Researcher: The target is the molybdopterin synthase sulfur carrier subunit: MKLTIKYFASIREQLERDEETVEIDARELTVDALRSTLAARDARSADALRMDRPVRAAVNLEMVTGEFVVREDSEVAFFPPVTGG

The starting nanobody, numbered sequentially along its chain, is: EVQLVESGGRLVRTGGSLRLSCAASGLTSRFYVISWFRQAPGKEREVVADINRSGSVTWHADFVKGRFTISRDNAKNTVYLQMNSLKPEDTAVYYCARARLDKYLIADHWGQGTQVTVSS

In silico complex, binder last:
Amino acid sequence: MKLTIKYFASIREQLERDEETVEIDARELTVDALRSTLAARDARSADALRMDRPVRAAVNLEMVTGEFVVREDSEVAFFPPVTGG
Amino acid sequence: EVQLVESGGRLVRTGGSLRLSCAASGLTSRFYVISWFRQAPGKEREVVADINRSGSVTWHADFVKGRFTISRDNAKNTVYLQMNSLKPEDTAVYYCARARLDKYLIADHWGQGTQVTVSS
């Protein structure tokens, strides 16, 4: 399946990218599984998306939990907890 | 215009409970969260919890997990923070804030704050 991934704030800064398109060899997976898949690609991604970091997720502009199932052509965003600016 | 008004802060004893309210109006965008922040004297403001528009998805900072619960009543346009097992280190001014998902999840509107004091 094809997904658009967006990264915000400190995650975007650490990865030095704000978005990418990825192809996953599955019809669906959970947000947590997607995060782990992205983290496994290289050391920078492993650090930015490490599971002990308080990373929040949205799918198609709706906040979701890590158990939410992502499907074809979804936009998934990862960001840190809300900041006060 | 967005307006957020906190209430419910008061003095409570260690181990006590308290519920804060955030009355919200003017929330015309669909793409936001409402967050509770707190700021203790001499410390930086820190996020405590947030909740999506429908109330179906919540998040809590690790330091309050199991003790604090964010919720909302959309008929009343009000967001709550239920605080249990309060500790002296929970003493702070608590702020309600709105952050937009389509604006990098940075808080862009704030309430005036409500003081919570936890005595030993």

All structures and outcomes here are computed, not measured.

Binder Trp59, in CDR2, rests against target Arg56 and Pro81. What effect does Trp59Tyr have on binding?

Modeller: Predicted binding is essentially unaltered, so the starting design remains the parent, the best so far. Tyrosine touches the same two residues, suggesting that either aromatic ring can cover this patch.

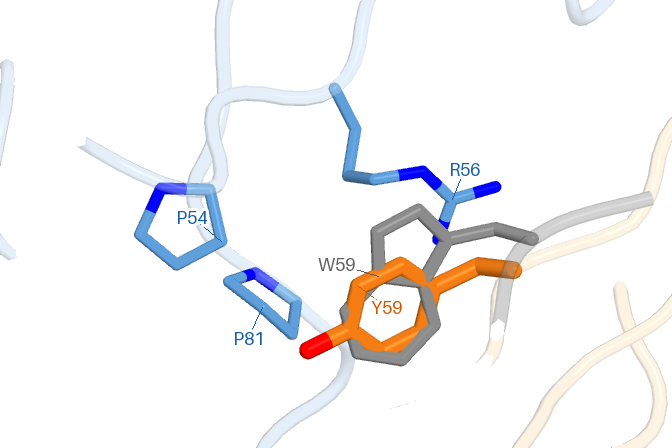
Trp59Tyr beside target Arg56 and Pro81, with the old side chain gray, the new one orange and target residues blue. The close-ups each come from a single predicted structure, whose polar contacts are dashed; the text follows the consensus of the predictions, so the two can differ.

Researcher: Binder Leu105, in CDR3, touches target Phe79 and Val82 and shares a backbone hydrogen bond with Thr83. How does affinity respond to Leu105Arg?

Modeller: Predicted affinity rises, and this becomes the parent. Arginine lies against target Phe8 and Phe79, whose rings may suit its flat, charged tip. The hydrogen bond disappears and binder Val33 and Tyr104 lose packing, while binder Trp59 gains target Pro54.

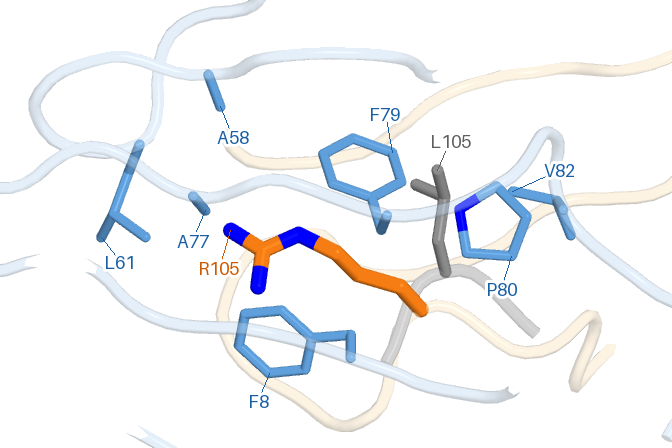
Leu105Arg with target Phe8, Phe79 and Val82.

Researcher: Binder Leu101, also in CDR3, contacts target Met63. Should I expect Leu101Ile to boost binding?

Modeller: No, expect a steep decline from this parent. No reliable bound arrangement emerges, so contacts cannot explain why this small change matters so much.

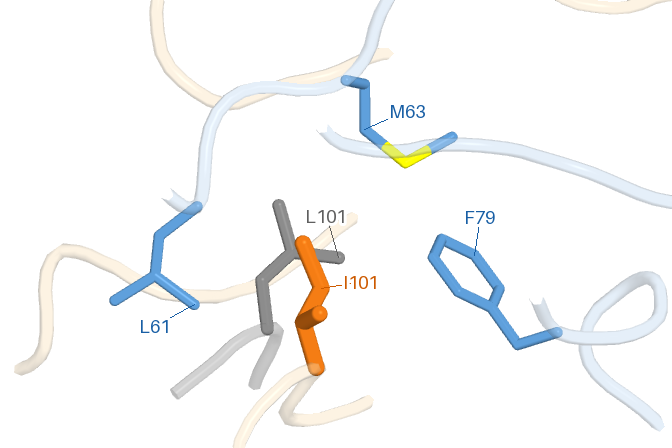
Leu101Ile with target Leu61, Met63 and Phe79.

Researcher: Binder Leu101 meets target Met63, and binder Arg105 meets target Phe8 and Phe79. Does Leu101Gly/Arg105Met improve binding?

Modeller: No, predicted binding is far worse, and the binder's placement is uncertain. Losing the leucine side chain may cost hydrophobic contact, but the two changes cannot be separated.

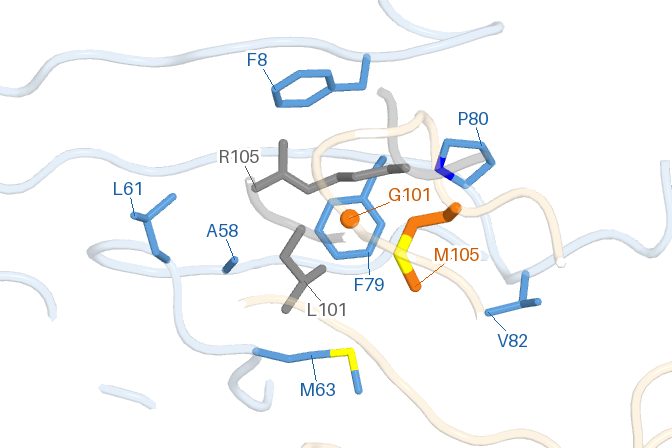
Leu101Gly/Arg105Met with target Phe8, Met63 and Phe79.

Researcher: Binder Tyr104, in CDR3, only grazes target Phe8. Is Tyr104Gly an improvement or a regression?

Modeller: A large predicted regression, with no dependable complex. So faint a contact hardly explains it, though glycine might make this Arg105-bearing loop too flexible.

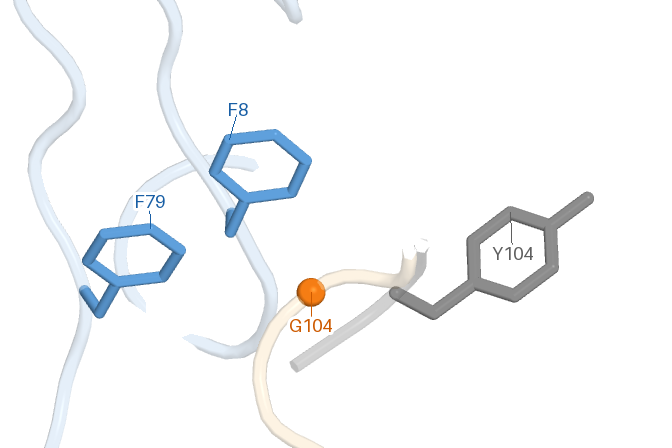
Tyr104Gly with target Phe8 and Phe79.

Researcher: Binder Phe31, in CDR1, leans on target Leu61. Briefly: Phe31Ser and binding?

Modeller: It is predicted to impair it severely. The binding geometry is unresolved, but a small, polar serine probably cannot replace a ring against that greasy leucine.

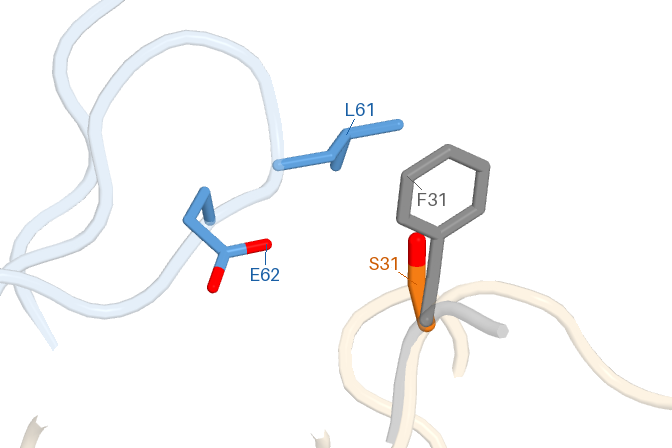
Phe31Ser with target Leu61 and Glu62.

Researcher: Binder Arg105 lies against target Phe8 and Phe79. Characterise the effect of Arg105Ser.

Modeller: Modelled binding suffers. Serine makes the backbone hydrogen bond to target Thr83 but loses both rings, and binder Leu101 leaves target Met63. Gains elsewhere, including a hydrogen bond from binder Asn52 to target Glu62, apparently fail to compensate.

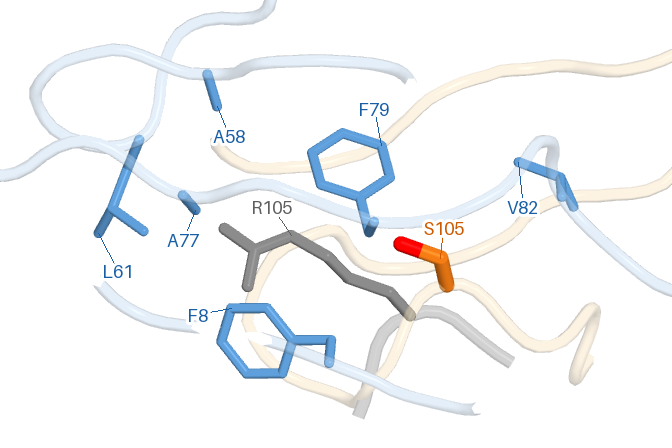
Arg105Ser with target Phe8, Phe79 and Val82.

Researcher: Binder Tyr104 skims target Phe8, while binder Arg105 contacts target Phe8 and Phe79. Describe how affinity responds to Tyr104Gly/Arg105Leu.

Modeller: Predicted affinity rises sharply, giving a new parent. Leucine nestles among target Arg56, Met63, Phe79 and Val82 and restores the Thr83 backbone bond, while glycine makes little contact. Binder Val33, Asp50 and Leu101 pick up target Met63, Val82 and Leu61, respectively.

The pairing seems to matter: glycine fares badly beside arginine, and the starting design already has this leucine beside tyrosine. Removing the ring may let the loop seat leucine more fully.

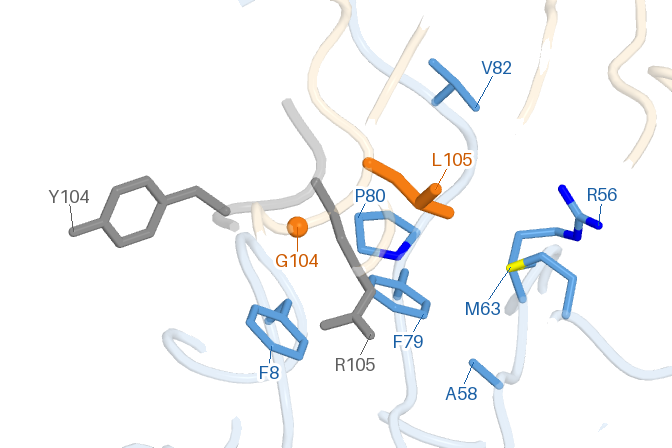
Tyr104Gly/Arg105Leu with target Arg56, Met63, Phe79 and Val82.

Researcher: Binder Trp59 covers target Arg56 and Pro81. Should I expect a boost from Trp59Val?

Modeller: No, expect a decline. Valine keeps target Arg56 but loses Pro81, and other contacts shift. Since tyrosine reaches both, an aromatic ring's breadth probably matters here.

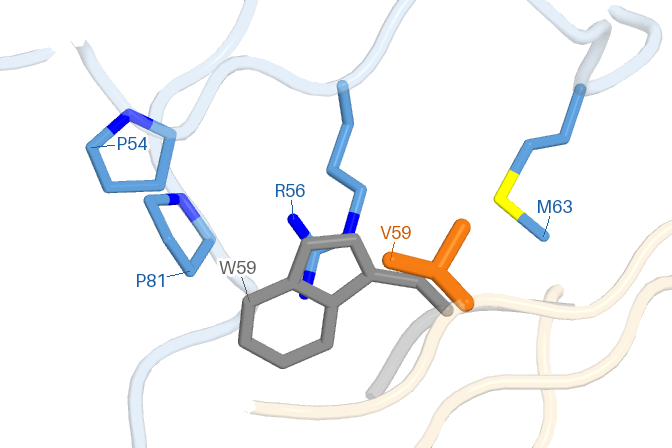
Trp59Val with target Arg56 and Pro81.

Researcher: Binder Leu105 sits among target Arg56, Met63, Phe79 and Val82. Does Leu105Gly improve binding?

Modeller: No, it makes predicted binding much worse. The backbone bond to target Thr83 survives, but all that packing vanishes. As with serine, the bond alone seems a poor substitute for a side chain filling this largely hydrophobic site.

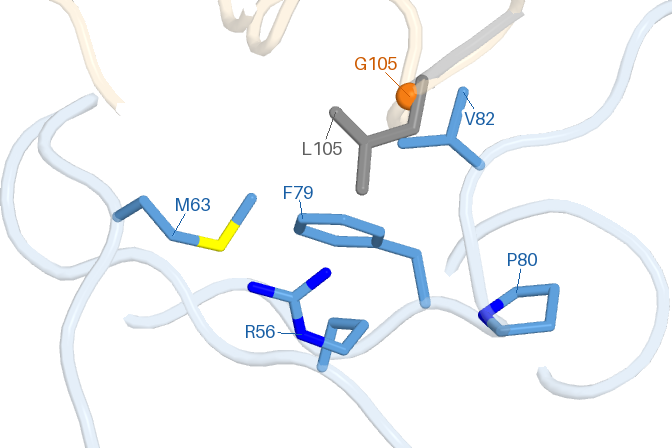
Leu105Gly with target Arg56, Met63, Phe79 and Val82.

Researcher: In CDR2, binder Asp50 forms a salt bridge with target Arg56 and touches Val82, while binder Val57 meets target Met63 and Val64. Is Asp50Gln/Val57Trp an improvement or a regression?

Modeller: A large predicted regression, with no trustworthy placement. Neutral glutamine cannot form the salt bridge, and tryptophan may crowd the surface. Either or both could be responsible.

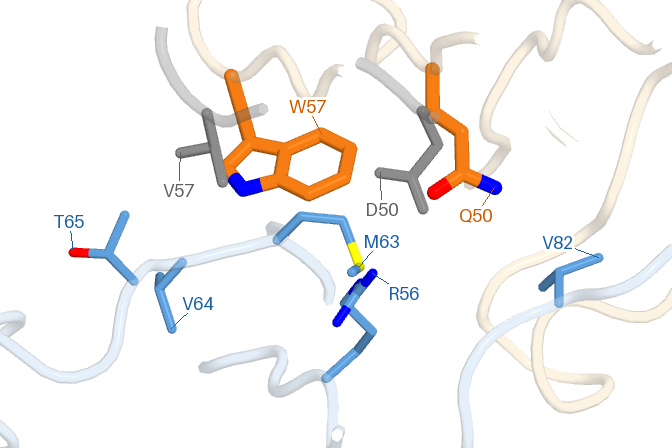
Asp50Gln/Val57Trp with target Arg56, Met63, Val64 and Val82.

Researcher: Binder Ile34, in CDR1, has no lasting contact with the target. Briefly: Ile34Leu and binding?

Modeller: No appreciable predicted effect, so the parent stays. Leucine also keeps clear of the target, and its similar size and chemistry probably disturb little.

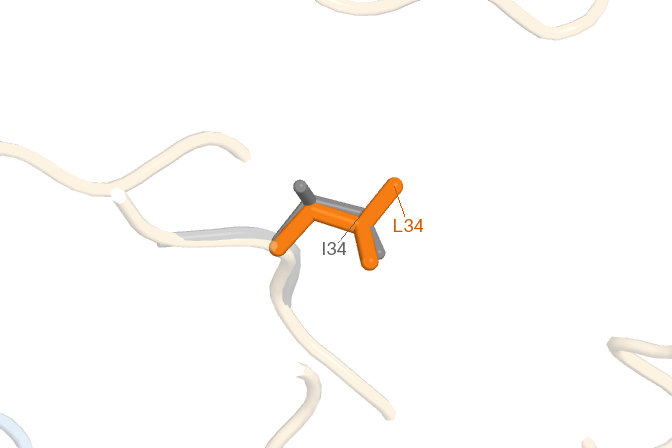
Ile34Leu, with no target residue near enough to draw.

Researcher: Binder Leu101 touches target Leu61, Glu62 and Met63, and binder Leu105 touches target Arg56, Met63, Phe79 and Val82. Characterise the effect of Leu101Pro/Leu105Ile.

Modeller: Computed binding suffers greatly. Proline moves to target Phe79, and isoleucine to target Ala9, Pro80 and Thr83, keeping the backbone bond. Binder Phe37 and Asp50 lose target Val82, and binder Trp59 loses target Pro81. Proline's rigid backbone, isoleucine's branching or both may shift the whole fit.

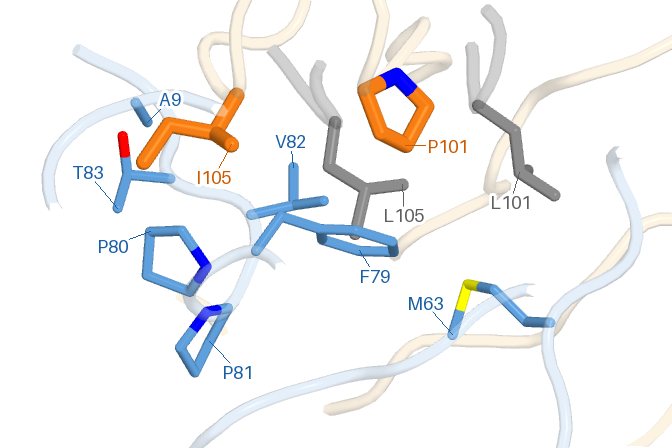
Leu101Pro/Leu105Ile with target Ala9, Phe79, Pro80 and Thr83.

Researcher: Binder Gly104 just brushes target Phe8 and Phe79. What happens to affinity with Gly104Ile?

Modeller: Predicted affinity falls steeply, and no convincing complex emerges. Beside binder Leu105, the loop may need glycine's small size or backbone freedom, which would also fit its advantage over tyrosine.

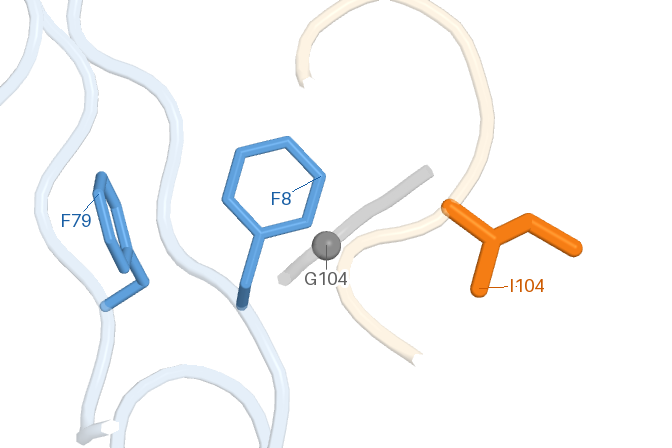
Gly104Ile with target Phe8 and Phe79.

Researcher: In this parent, binder Leu101 contacts target Leu61, Glu62 and Met63. Should I expect Leu101Ile to boost binding here?

Modeller: Yes, a boost is predicted, and this becomes the parent. Isoleucine keeps the hydrophobic target Leu61 and Met63 and drops Glu62, while binder Asn52 eases off target Met63. Those contacts do not clearly explain the gain. The same change fares badly alongside binder Tyr104 and Arg105, so its value appears to depend on the surrounding loop.

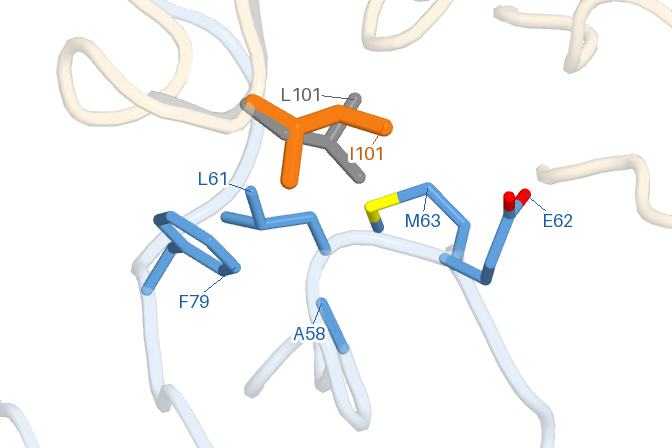
Leu101Ile with target Leu61, Glu62 and Met63.

Researcher: Binder Gly104 grazes target Phe8 and Phe79, and binder Leu105 still meets target Arg56, Met63, Phe79 and Val82. Does Gly104Arg/Leu105Ile improve binding?

Modeller: No, modelled binding is far worse. Arginine scarcely reaches target Phe8, while isoleucine lies on target Phe8 and Phe79, giving up Arg56, Met63, Val82 and the Thr83 backbone bond. Either change could be unseating the loop.

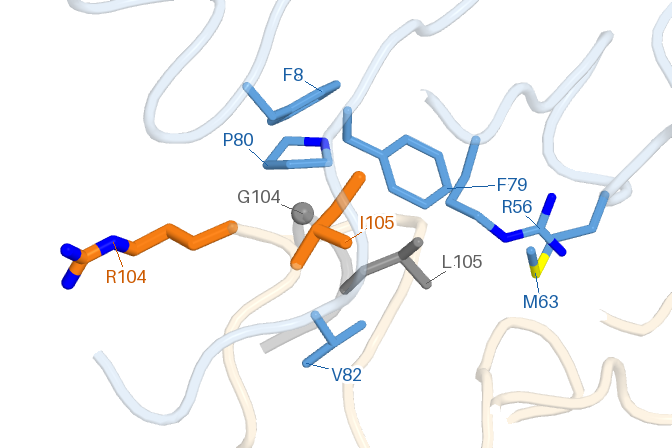
Gly104Arg/Leu105Ile with target Phe8, Met63, Phe79 and Val82.

Researcher: Binder Asn52, in CDR2, lightly touches target Met63. Is Asn52Val an improvement or a regression?

Modeller: Neither; it is predicted to perform on par, and the parent stays. Valine settles against target Met63 as binder Val33 loses it, so one contact may simply replace another.

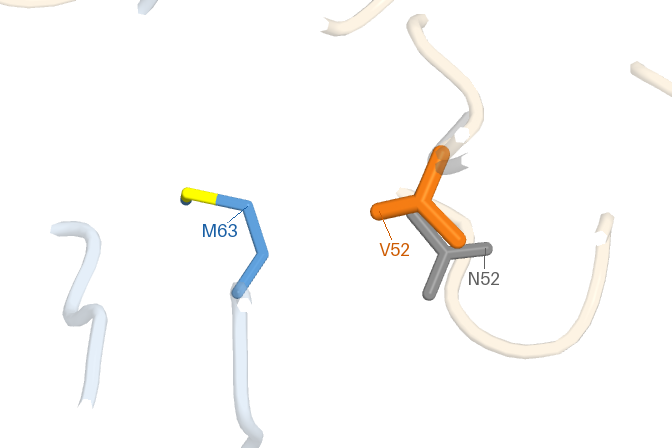
Asn52Val with target Met63.

Researcher: Binder Arg30, in CDR1, makes glancing contact with target Glu62. Briefly: Arg30Ile and binding?

Modeller: Essentially no predicted effect, and the change is not kept. Isoleucine has no consistent target contact, suggesting that the nearby opposite charges contribute little in the parent.

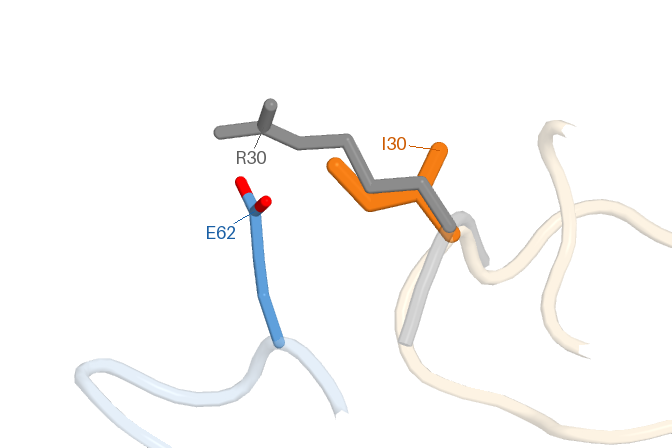
Arg30Ile with target Glu62.

Researcher: Binder Val33, in CDR1, touches target Met63, and binder Ile101 touches target Leu61 and Met63. Characterise the effect of Val33Phe/Ile101Lys.

Modeller: Predicted binding suffers badly, with no reliable geometry. Phenylalanine may be too bulky, and lysine would bring charge to a hydrophobic patch, but neither can be singled out.

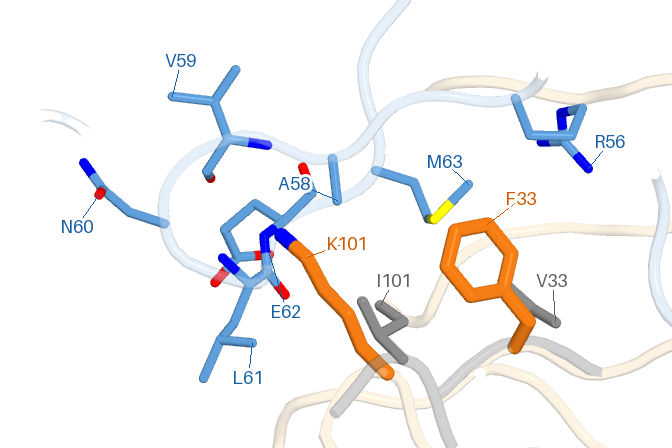
Val33Phe/Ile101Lys laid onto the parent's pose, with target Leu61, Glu62 and Met63.

Researcher: Which design is best overall?

Modeller: The one carrying Leu101Ile/Tyr104Gly relative to the start, with binder Leu105 restored. Its predicted binding is far better than the start's, and its interface is modelled with confidence: EVQLVESGGRLVRTGGSLRLSCAASGLTSRFYVISWFRQAPGKEREVVADINRSGSVTWHADFVKGRFTISRDNAKNTVYLQMNSLKPEDTAVYYCARARIDKGLIADHWGQGTQVTVSS

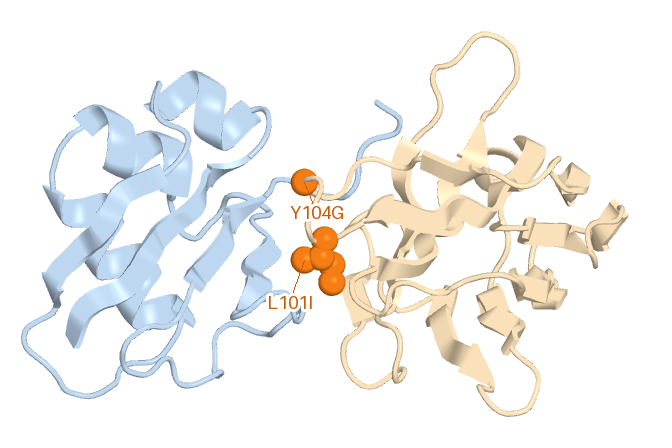
The whole final complex, with the target pale blue, the binder pale orange and side chains that differ from the start as orange spheres.

Researcher: What does this target want from a binder?

Modeller: The predictions favor hydrophobic cover for target Leu61, Met63, Phe79 and Val82. In the binder, that means leucine at 105 with glycine at 104 and, in that loop, isoleucine at 101. They also favor binder Phe31 against target Leu61, and an aromatic ring at binder position 59 spanning target Arg56 and Pro81.

Other contacts persist without being tested singly. Binder Asp50 pairs with target Arg56, binder Val33 and Val57 meet target Met63, and binder Ala107 bonds to the backbone of target Thr83. The binder's framework residues Phe37 and Trp110 hold the target's tail.

In the binder, the predictions argue against small side chains at 31, 59 and 105, and against bulk at 104 beside Leu105. They also favor judging CDR3 changes together, since the same change can help in one loop and hurt in another.